# Side-chain recognition between a minibinder and a Velvet domain

The target is a Velvet domain-containing protein from Diaporthe.

Target sequence: MVSVTYAQTSSSEVHIVVQPPQRVRARRRLVPPLVARTDSPQLLEAFLNGTKHIYATLALTASNGFDDATYNLTGTFSVSGQGVNSYPRGSKKKGGGSSSSSQTPHQWIYFVFPGLGIREPGLYTFTVFINALDYSTKSLTVLCDKASRTFNVVYEAEPPGKPSPEEQAILEDLRNNNLYDP

Starting minibinder sequence: MEIRRNMTRREIKRAIIRLRVALVAYQDMLEEEEKEKDPDPEKAEFLQEMIQELIRLIRELQKML

The predicted pose of the binder on its target:
């Protein structure tokens, strides 16, 4: 017997850290990819001990957030979570012979959506849904969701502008961890 | 989640979107499992059952619109 459960808890546990550009060319690969992440303790525990498959799914909606436009979406819009450990920036090893410190990295689950495309012009948002699948109990839980900024899809657009410095840092970290290939 | 009889039209549309996205994900997982060199028949059966349940739930929600 299978079950589907929706838990509508706070969306503050999911962050879209690389947003779609404000203007996107129709029928072209979305660059940079959409990226979300979570550090939810419940999700991390299940992910790290292997009890559940943590994955993200993506919907495309009209800018009002309610009209489903996912049939216009192409590419891979279901992705497994990937574990990433982040170390605080600027940490220095302290000198001093009698003391030692260990830094526990901050643990994330990243969801990278490469190769997305949108067929038709319009004003849209992405919604990222985080899912936990438990094969032993035959259950799916949709845990939380997060909407992207509104963006405009057009037939003729100049190349998108550069990502923000924060987004560039995220993309570089993912590239260095072999989770993003431009 | 249980379908409630007092859901608003907006709640129903939102739920349909969530279920359709899950349906596509399960269909993709099933396709990937069937391409595996050594497919797991229990996983495939589970995915097929989940797909059928999602289709049923979507139909019930659509009737409420």
């Amino acid at each position: 017997m299978v079950s589907v459960t929706y838990a509508q808890t706070s969306s503050s546990e999911v962050h879209i850290v690389v947003q779609p550009p404000q203007r996107v060319r129709a029928r072209r690969r979305l660059v940079p990819p959409l990226v979300a992440r979570t550090d939810s303790p419940q999700l991390l525990e299940a992910f790290l001990n292997g009890t559940k498959h943590i994955y993200a799914t993506l919907a495309l909606t009209a800018s009002n957030g309610f009209d489903d436009a996912t049939y216009n979406l192409t590419g891979t819009f279901s992705v497994s979570g990937q574990g990433v450990n982040s170390y605080p920036r600027g940490s220095k090893k302290k000198g001093g012979g009698s003391s030692s410190s260990s830094q526990t990295p901050h643990q994330w689950i990243y969801f990278v959506f490469p190769g997305l495309g949108i067929r038709e012009p319009g004003l849209y948002t992405f919604t990222v849904f985080i899912n936990a699948l438990d094969y032993s109990t035959k259950s799916l839980t949709v845990l939380c969701d997060k909407a992207s900024r509104t963006f405009n899809v057009v037939y003729e657009a100049e190349p998108p502008g550069k990502p923000s410095p924060e987004e560039q840092a995220i993309l570089e970290d993912l590239r260095n961890n072999n989770l993003y290939d431009p | 989640m249980e379908i409630r009889r007092n859901m608003t039209r907006r709640e129903i549309k939102r739920a349909i979107i969530r279920l359709r996205v899950a349906l596509v994900a399960y269909q993709d997982m099933l396709e990937e499992e069937e391409k595996e060199k050594d497919p797991d028949p229990e996983k495939a059966e589970f995915l097929q059952e989940m797909i059928q349940e999602l289709i049923r739930l979507i139909r019930e929600l659509q009737k409420m619109l």

All structures and outcomes here are computed rather than measured, with each effect judged by comparing predicted interfaces.

## 1. Met50 to Ile

The first candidate changes Met50 to Ile in the binder's second helix, and predicted binding is essentially unchanged. Methionine lies against the target's Val2 and Leu140, whereas the shorter, branched isoleucine only grazes target Leu133 and Leu140. The looser fit carries no evident cost in this setting, and the starting design remains the current lead.

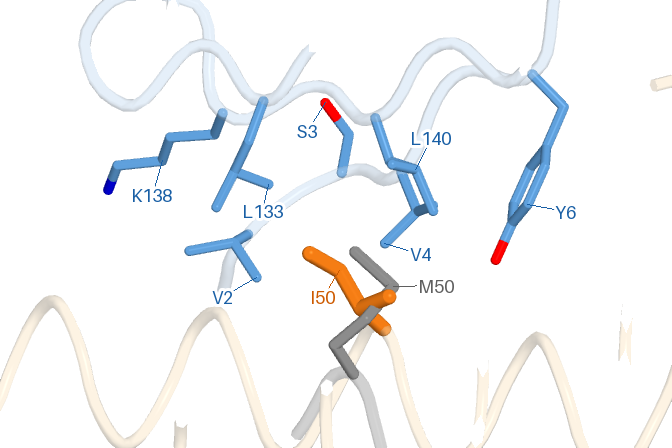
Met50 to Ile near target Val2, Leu133 and Leu140, with the old side chain in gray, the new one in orange and target residues in blue. Only one of the repeated predictions is pictured each time, with dashes for its possible hydrogen bonds; the text counts only contacts that most of the models share.

## 2. Val21 to Arg and Ala22 to Leu

This candidate changes Val21 to Arg and Ala22 to Leu in the first helix, and by the model's reckoning it binds far more strongly than the current lead. Valine rests on the target's Thr57, Leu58, Ala59 and Phe129. Arginine lies along Leu58 and Ala59, reaches Thr70 and hydrogen-bonds to the Leu58 backbone. Next door, alanine scarcely meets target Leu140, while leucine fits against Tyr55, Asn131 and Leu140.

Binder Arg18 also gains contact with target Val142 and hydrogen bonds to the backbone of Ile130 and Cys144, although binder Met29 leaves target Tyr55. The larger side chains probably cover the target's strands more fully, but this comparison cannot divide the credit. Both mutations are carried forward.

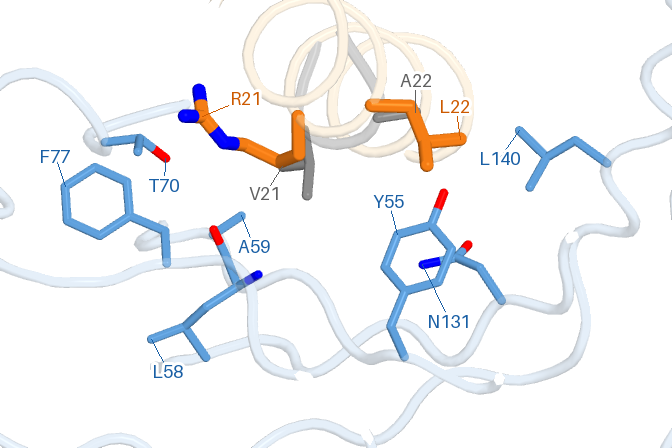
Val21 to Arg and Ala22 to Leu, with target Tyr55, Leu58, Ala59, Thr70, Asn131 and Leu140.

## 3. Glu53 to Gln

Relative to the current lead, changing Glu53 to Gln in the second helix weakens the predicted interaction. Glutamate sits against target Val2, but glutamine only brushes Val2 and Val4. Binder Arg18 loses its hydrogen bonds to the target backbone, while Met29 regains target Tyr55. Because the two side chains are similar in size, the charge may help position this one, although no charged partner on the target is evident. Glu53 stays.

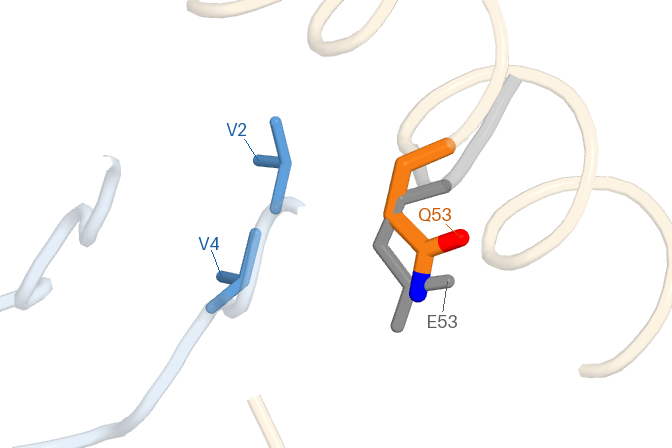
Glu53 to Gln beside target Val2 and Val4.

## 4. Lys43 to Arg

With Lys43 changed to Arg in the second helix, predicted binding moves upward. Lysine has no persistent contact in the current lead, and arginine just reaches target Tyr135. Its flat, charged guanidinium group suits an aromatic neighbor, though so light a touch explains the gain only in part. This candidate becomes the current lead.

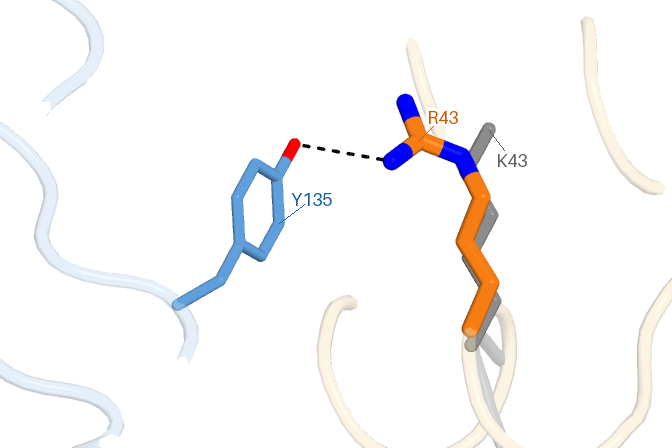
Lys43 to Arg beside target Tyr135.

## 5. Met50 to Ile

Met50 to Ile returns, now alongside Arg21, Leu22 and Arg43, and predicted binding is severely impaired. Methionine spans target Val2 and Leu140, whereas isoleucine keeps only Leu140. In the first helix, Ile17 loses target Phe129, Arg18 its hydrogen bond to Cys144, and Arg21 its packing against Leu58, though Met29 gains Tyr55.

The same mutation was tolerated in the starting design, so its effect depends on context. The remodelled interface may rely more on methionine's reach and flexibility. Met50 is retained.

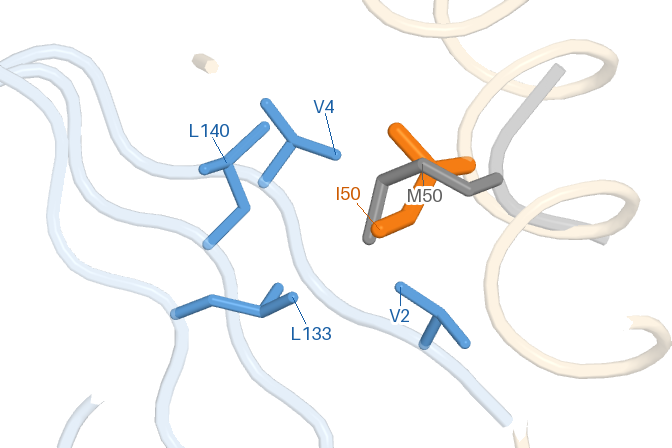
Met50 to Ile among target Val2, Val4, Leu133 and Leu140.

## 6. Phe46 to Arg

Changing Phe46 to Arg in the second helix gives what the model reckons a far weaker binder than the current lead. The phenyl ring nestles among the target's Val2, Leu133, Tyr135 and Lys138. With arginine, the prediction is too uncertain for contacts to be read. A charged group plausibly fits poorly in this largely nonpolar site, particularly beside a lysine. Phe46 stays.

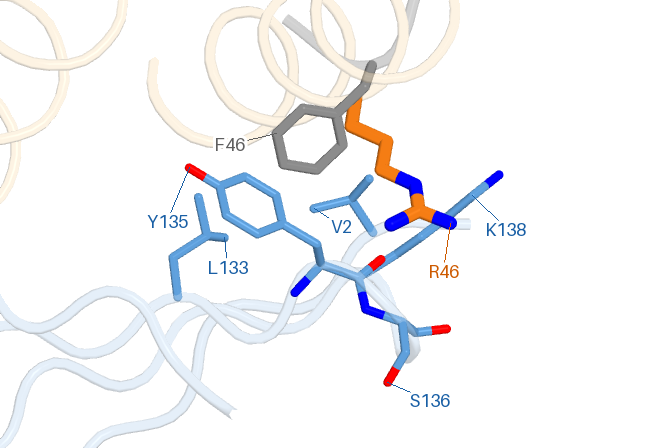
Phe46 to Arg, with target Val2, Leu133, Tyr135 and Lys138.

## 7. Tyr26 to Asn

Relative to the current lead, changing Tyr26 to Asn in the first helix strengthens the predicted interaction. Tyrosine hydrogen-bonds to target Tyr55, while the smaller asparagine merely skims Tyr55, Leu133 and Leu140. The gains lie elsewhere: binder Met29 settles against target His53 and Tyr55, and Arg43 against Tyr135, although Arg18 loses its hydrogen bond to Cys144. Removing the bulky ring may let its neighbors seat more closely. Asn26 joins the current lead.

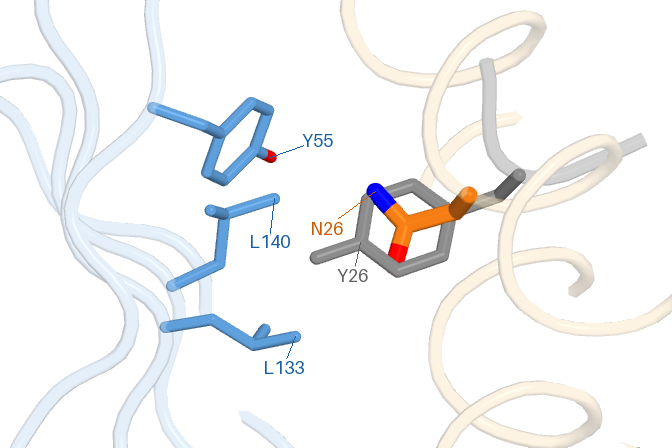
Tyr26 to Asn facing target Tyr55, Leu133 and Leu140.

## 8. Met29 to Phe

For Met29 to Phe in the first helix, predicted binding moves in neither direction. Both side chains lie against target His53 and Tyr55, and phenylalanine also reaches Leu133. The site appears to accept either a flexible or an aromatic nonpolar group, with no reward for the added contact. Met29 is kept.

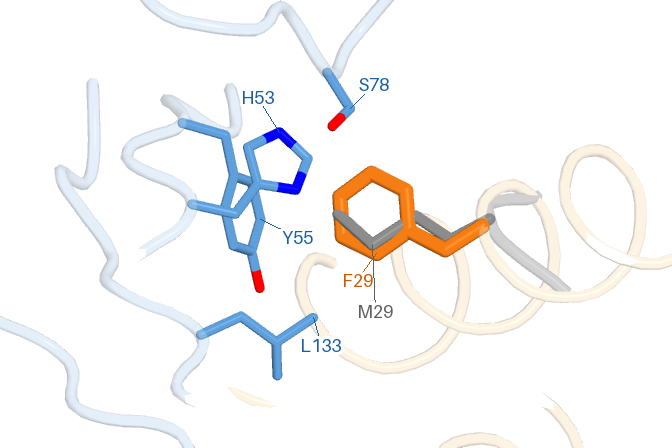
Met29 to Phe against target His53, Tyr55 and Leu133.

## 9. Glu2 to Gln and Leu47 to Val

This candidate changes Glu2 to Gln in the binder's opening loop and Leu47 to Val in its second helix, and predicted binding is impaired. Neither residue at position 2 holds a contact. Leucine lightly touches target Leu133 and Tyr135, and the shorter valine loses that touch. Binder Met29 parts from target His53 and Leu54 from Leu140, while Arg18 gains a salt bridge to target Asp145. Looser nonpolar packing is a plausible cause, but neither mutation is tested alone. Both are dropped.

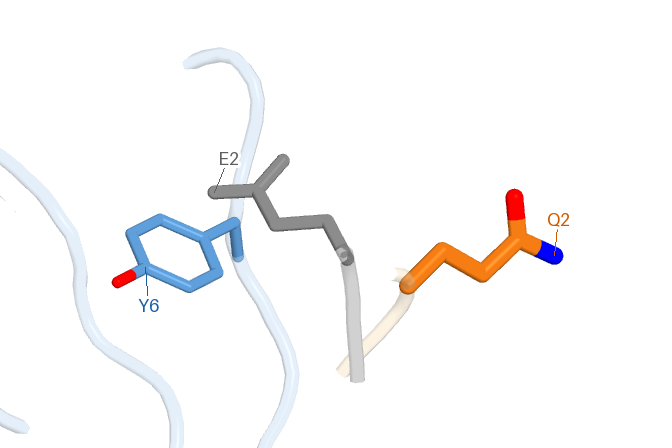
Glu2 to Gln near target Tyr6.

## 10. Arg10 to Glu

By the model's reckoning, changing Arg10 to Glu in the first helix gives about as good a binder as the current lead. Either side chain rests against Phe66 in a target loop, suggesting that the contact depends on the aliphatic stem more than the charge. Binder Lys13 gains a salt bridge to target Asp67, and Arg14 meets Phe66, without net benefit. Arg10 remains.

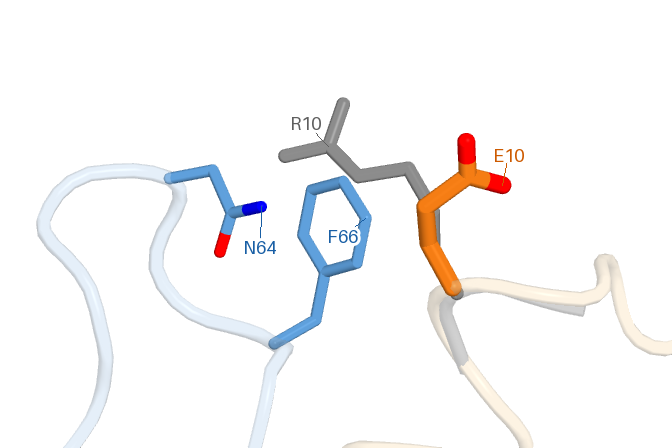
Arg10 to Glu near target Asn64 and Phe66.

## 11. Glu53 to Asp

Relative to the current lead, Glu53 to Asp makes the predicted interaction weaker. Aspartate keeps the charge but is a methylene shorter, and hardly reaches the target Val2 that glutamate covers. Binder Met50 loses target Ser139 and Leu54 loses Leu140, although Arg18 pairs with Asp145. Taken with the glutamine result, this suggests that the position needs both glutamate's length and its charge. Glu53 stays.

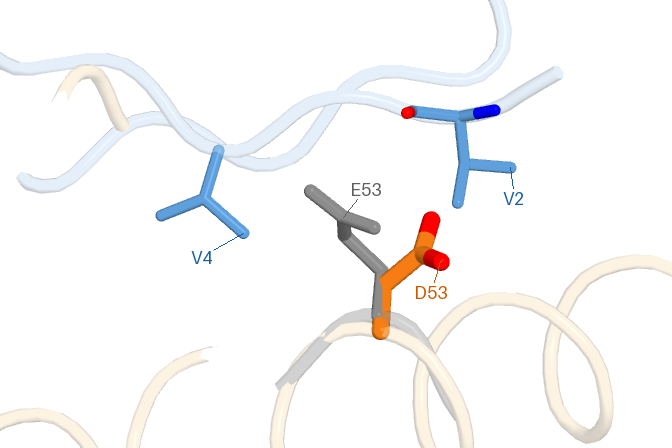
Glu53 to Asp beside target Val2 and Val4.

## 12. Lys13 to Ser and Leu57 to Val

With Lys13 changed to Ser in the first helix and Leu57 to Val in the second, predicted binding moves sharply downward. Lysine lies against target Phe66 and leucine against target Val4, and neither shorter replacement maintains a contact. A salt bridge from binder Arg18 to target Asp145 does not compensate. Lost reach probably accounts for the decline, though either mutation could dominate. Neither is kept.

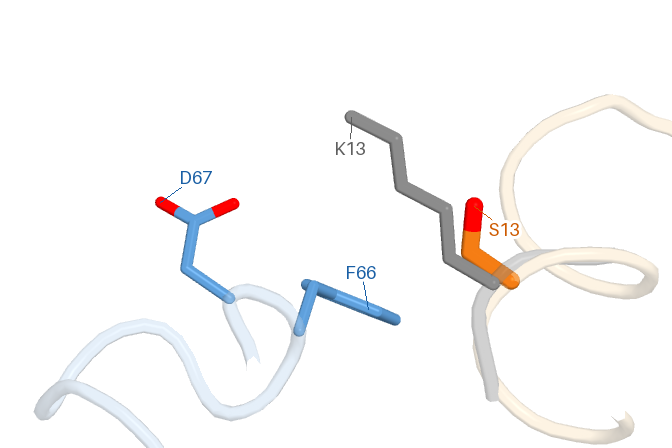
Lys13 to Ser near target Phe66 and Asp67.

## 13. Val24 to Gln

Changing Val24 to Gln in the first helix leaves predicted binding about the same. Neither side chain engages the target consistently, which probably explains why a polar replacement is tolerated. The salt bridge from binder Arg18 to target Asp145 appears again, without evident benefit. The current lead stands.

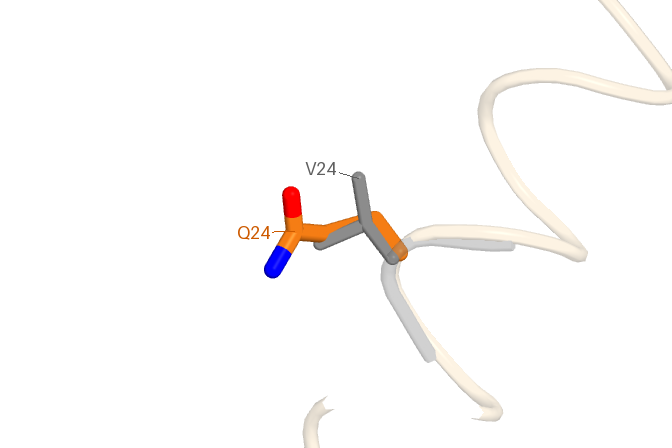
Val24 to Gln, with no target residue close enough to be drawn.

## 14. Met29 to Phe and Met64 to Leu

This candidate combines Met29 to Phe with Met64 to Leu at the end of the second helix, and the model reckons it on a par with the current lead. Phenylalanine again adds target Leu133 to methionine's contacts with His53 and Tyr55. Position 64 has no lasting target contact with either side chain, consistent with an outcome matching that of Phe29 alone. Neither mutation is adopted.

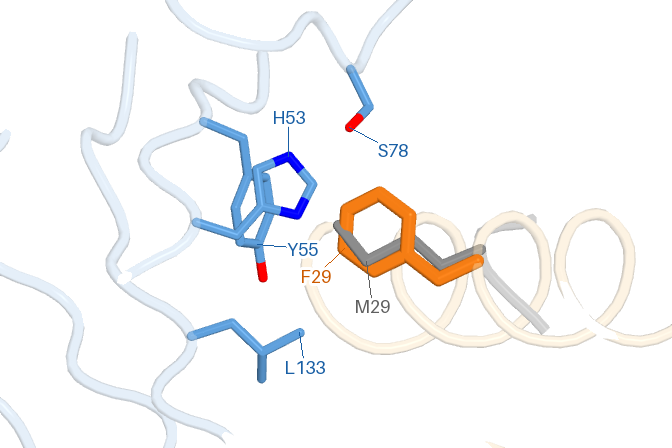
Met29 to Phe, with target His53, Tyr55, Ser78 and Leu133.

## 15. Arg10 to Asp

Relative to the current lead, Arg10 to Asp makes the predicted interaction neither stronger nor weaker. Aspartate preserves arginine's contact with target Phe66. As with glutamate, binder Lys13 pairs with target Asp67 and Arg14 meets Phe66. The position thus seems tolerant of both shortening and charge reversal. Arg10 is retained.

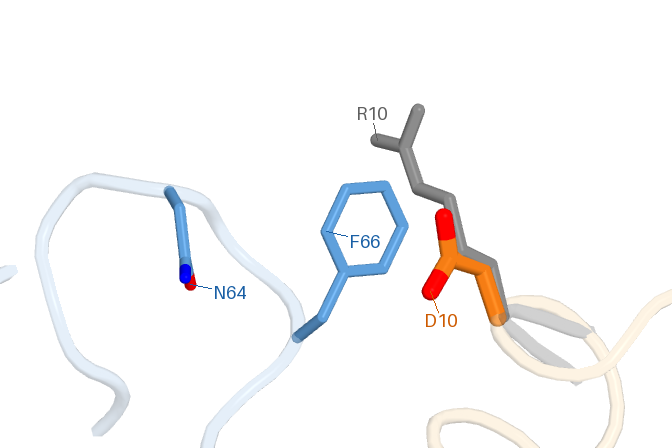
Arg10 to Asp near target Asn64 and Phe66.

## 16. Arg21 to Asn

For Arg21 to Asn, the predicted direction of binding is steeply downward. In the current lead, arginine stretches across target Thr57, Leu58, Ala59 and Thr70. Asparagine hydrogen-bonds to the Leu58 backbone but gives up that packing. Binder Arg20 loses its salt bridge to target Asp68, and Arg18 trades contact with Val142 for a salt bridge to Asp145. Arginine's value therefore seems to lie in the surface it covers, which a hydrogen bond cannot replace. Arg21 stays.

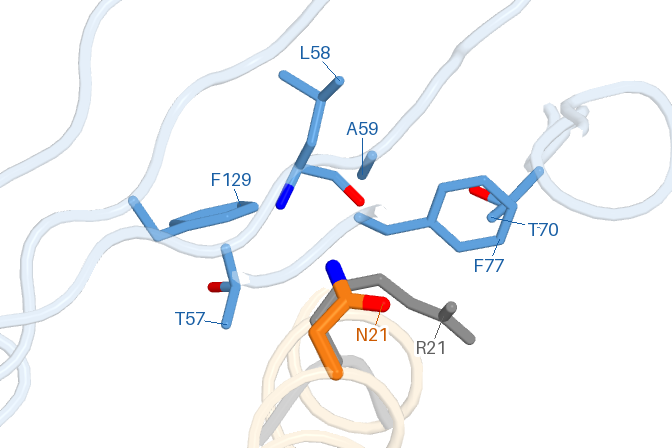
Arg21 to Asn, with target Thr57, Leu58, Ala59 and Thr70.

## The final design

The best design is the seventh candidate, which carries Val21 to Arg, Ala22 to Leu, Tyr26 to Asn and Lys43 to Arg. Its interface is modelled with confidence, and it is predicted to bind far more strongly than the starting design.

Final sequence: MEIRRNMTRREIKRAIIRLRRLLVANQDMLEEEEKEKDPDPERAEFLQEMIQELIRLIRELQKML

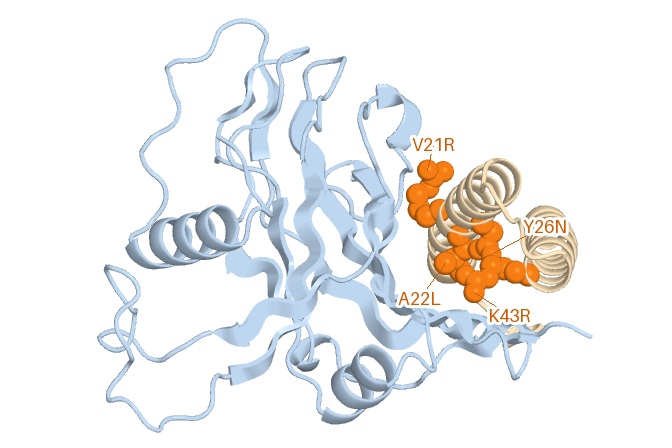
The whole final complex, with the target in pale blue, the binder in pale orange and the side chains that differ from the start as orange spheres.

## What the target asks of a binder

On the binder's first helix, the predictions favor the long arginine at position 21, covering target Thr57 to Ala59 and Thr70. They favor it together with Leu22 against target Tyr55, Asn131 and Leu140, though leucine's own share is untested. Position 26 does better with the small asparagine than with tyrosine, and position 29 accepts methionine or phenylalanine against target His53 and Tyr55.

On the second helix, they favor Arg43 beside target Tyr135, the aromatic Phe46 among target Val2, Leu133 and Tyr135, the flexible Met50 between Val2 and Leu140, and Glu53 against Val2. Binder positions 10, 24 and 64 tolerate the replacements tried.

The predictions disfavor arginine at position 46, asparagine at 21, glutamine or aspartate at 53, and isoleucine at 50 in the improved interface. They also caution against shortening Lys13, Leu47 or Leu57, although each was changed only as part of a pair. Overall, they favor well-fitted packing across the target's strands, and added salt bridges bring no evident gain.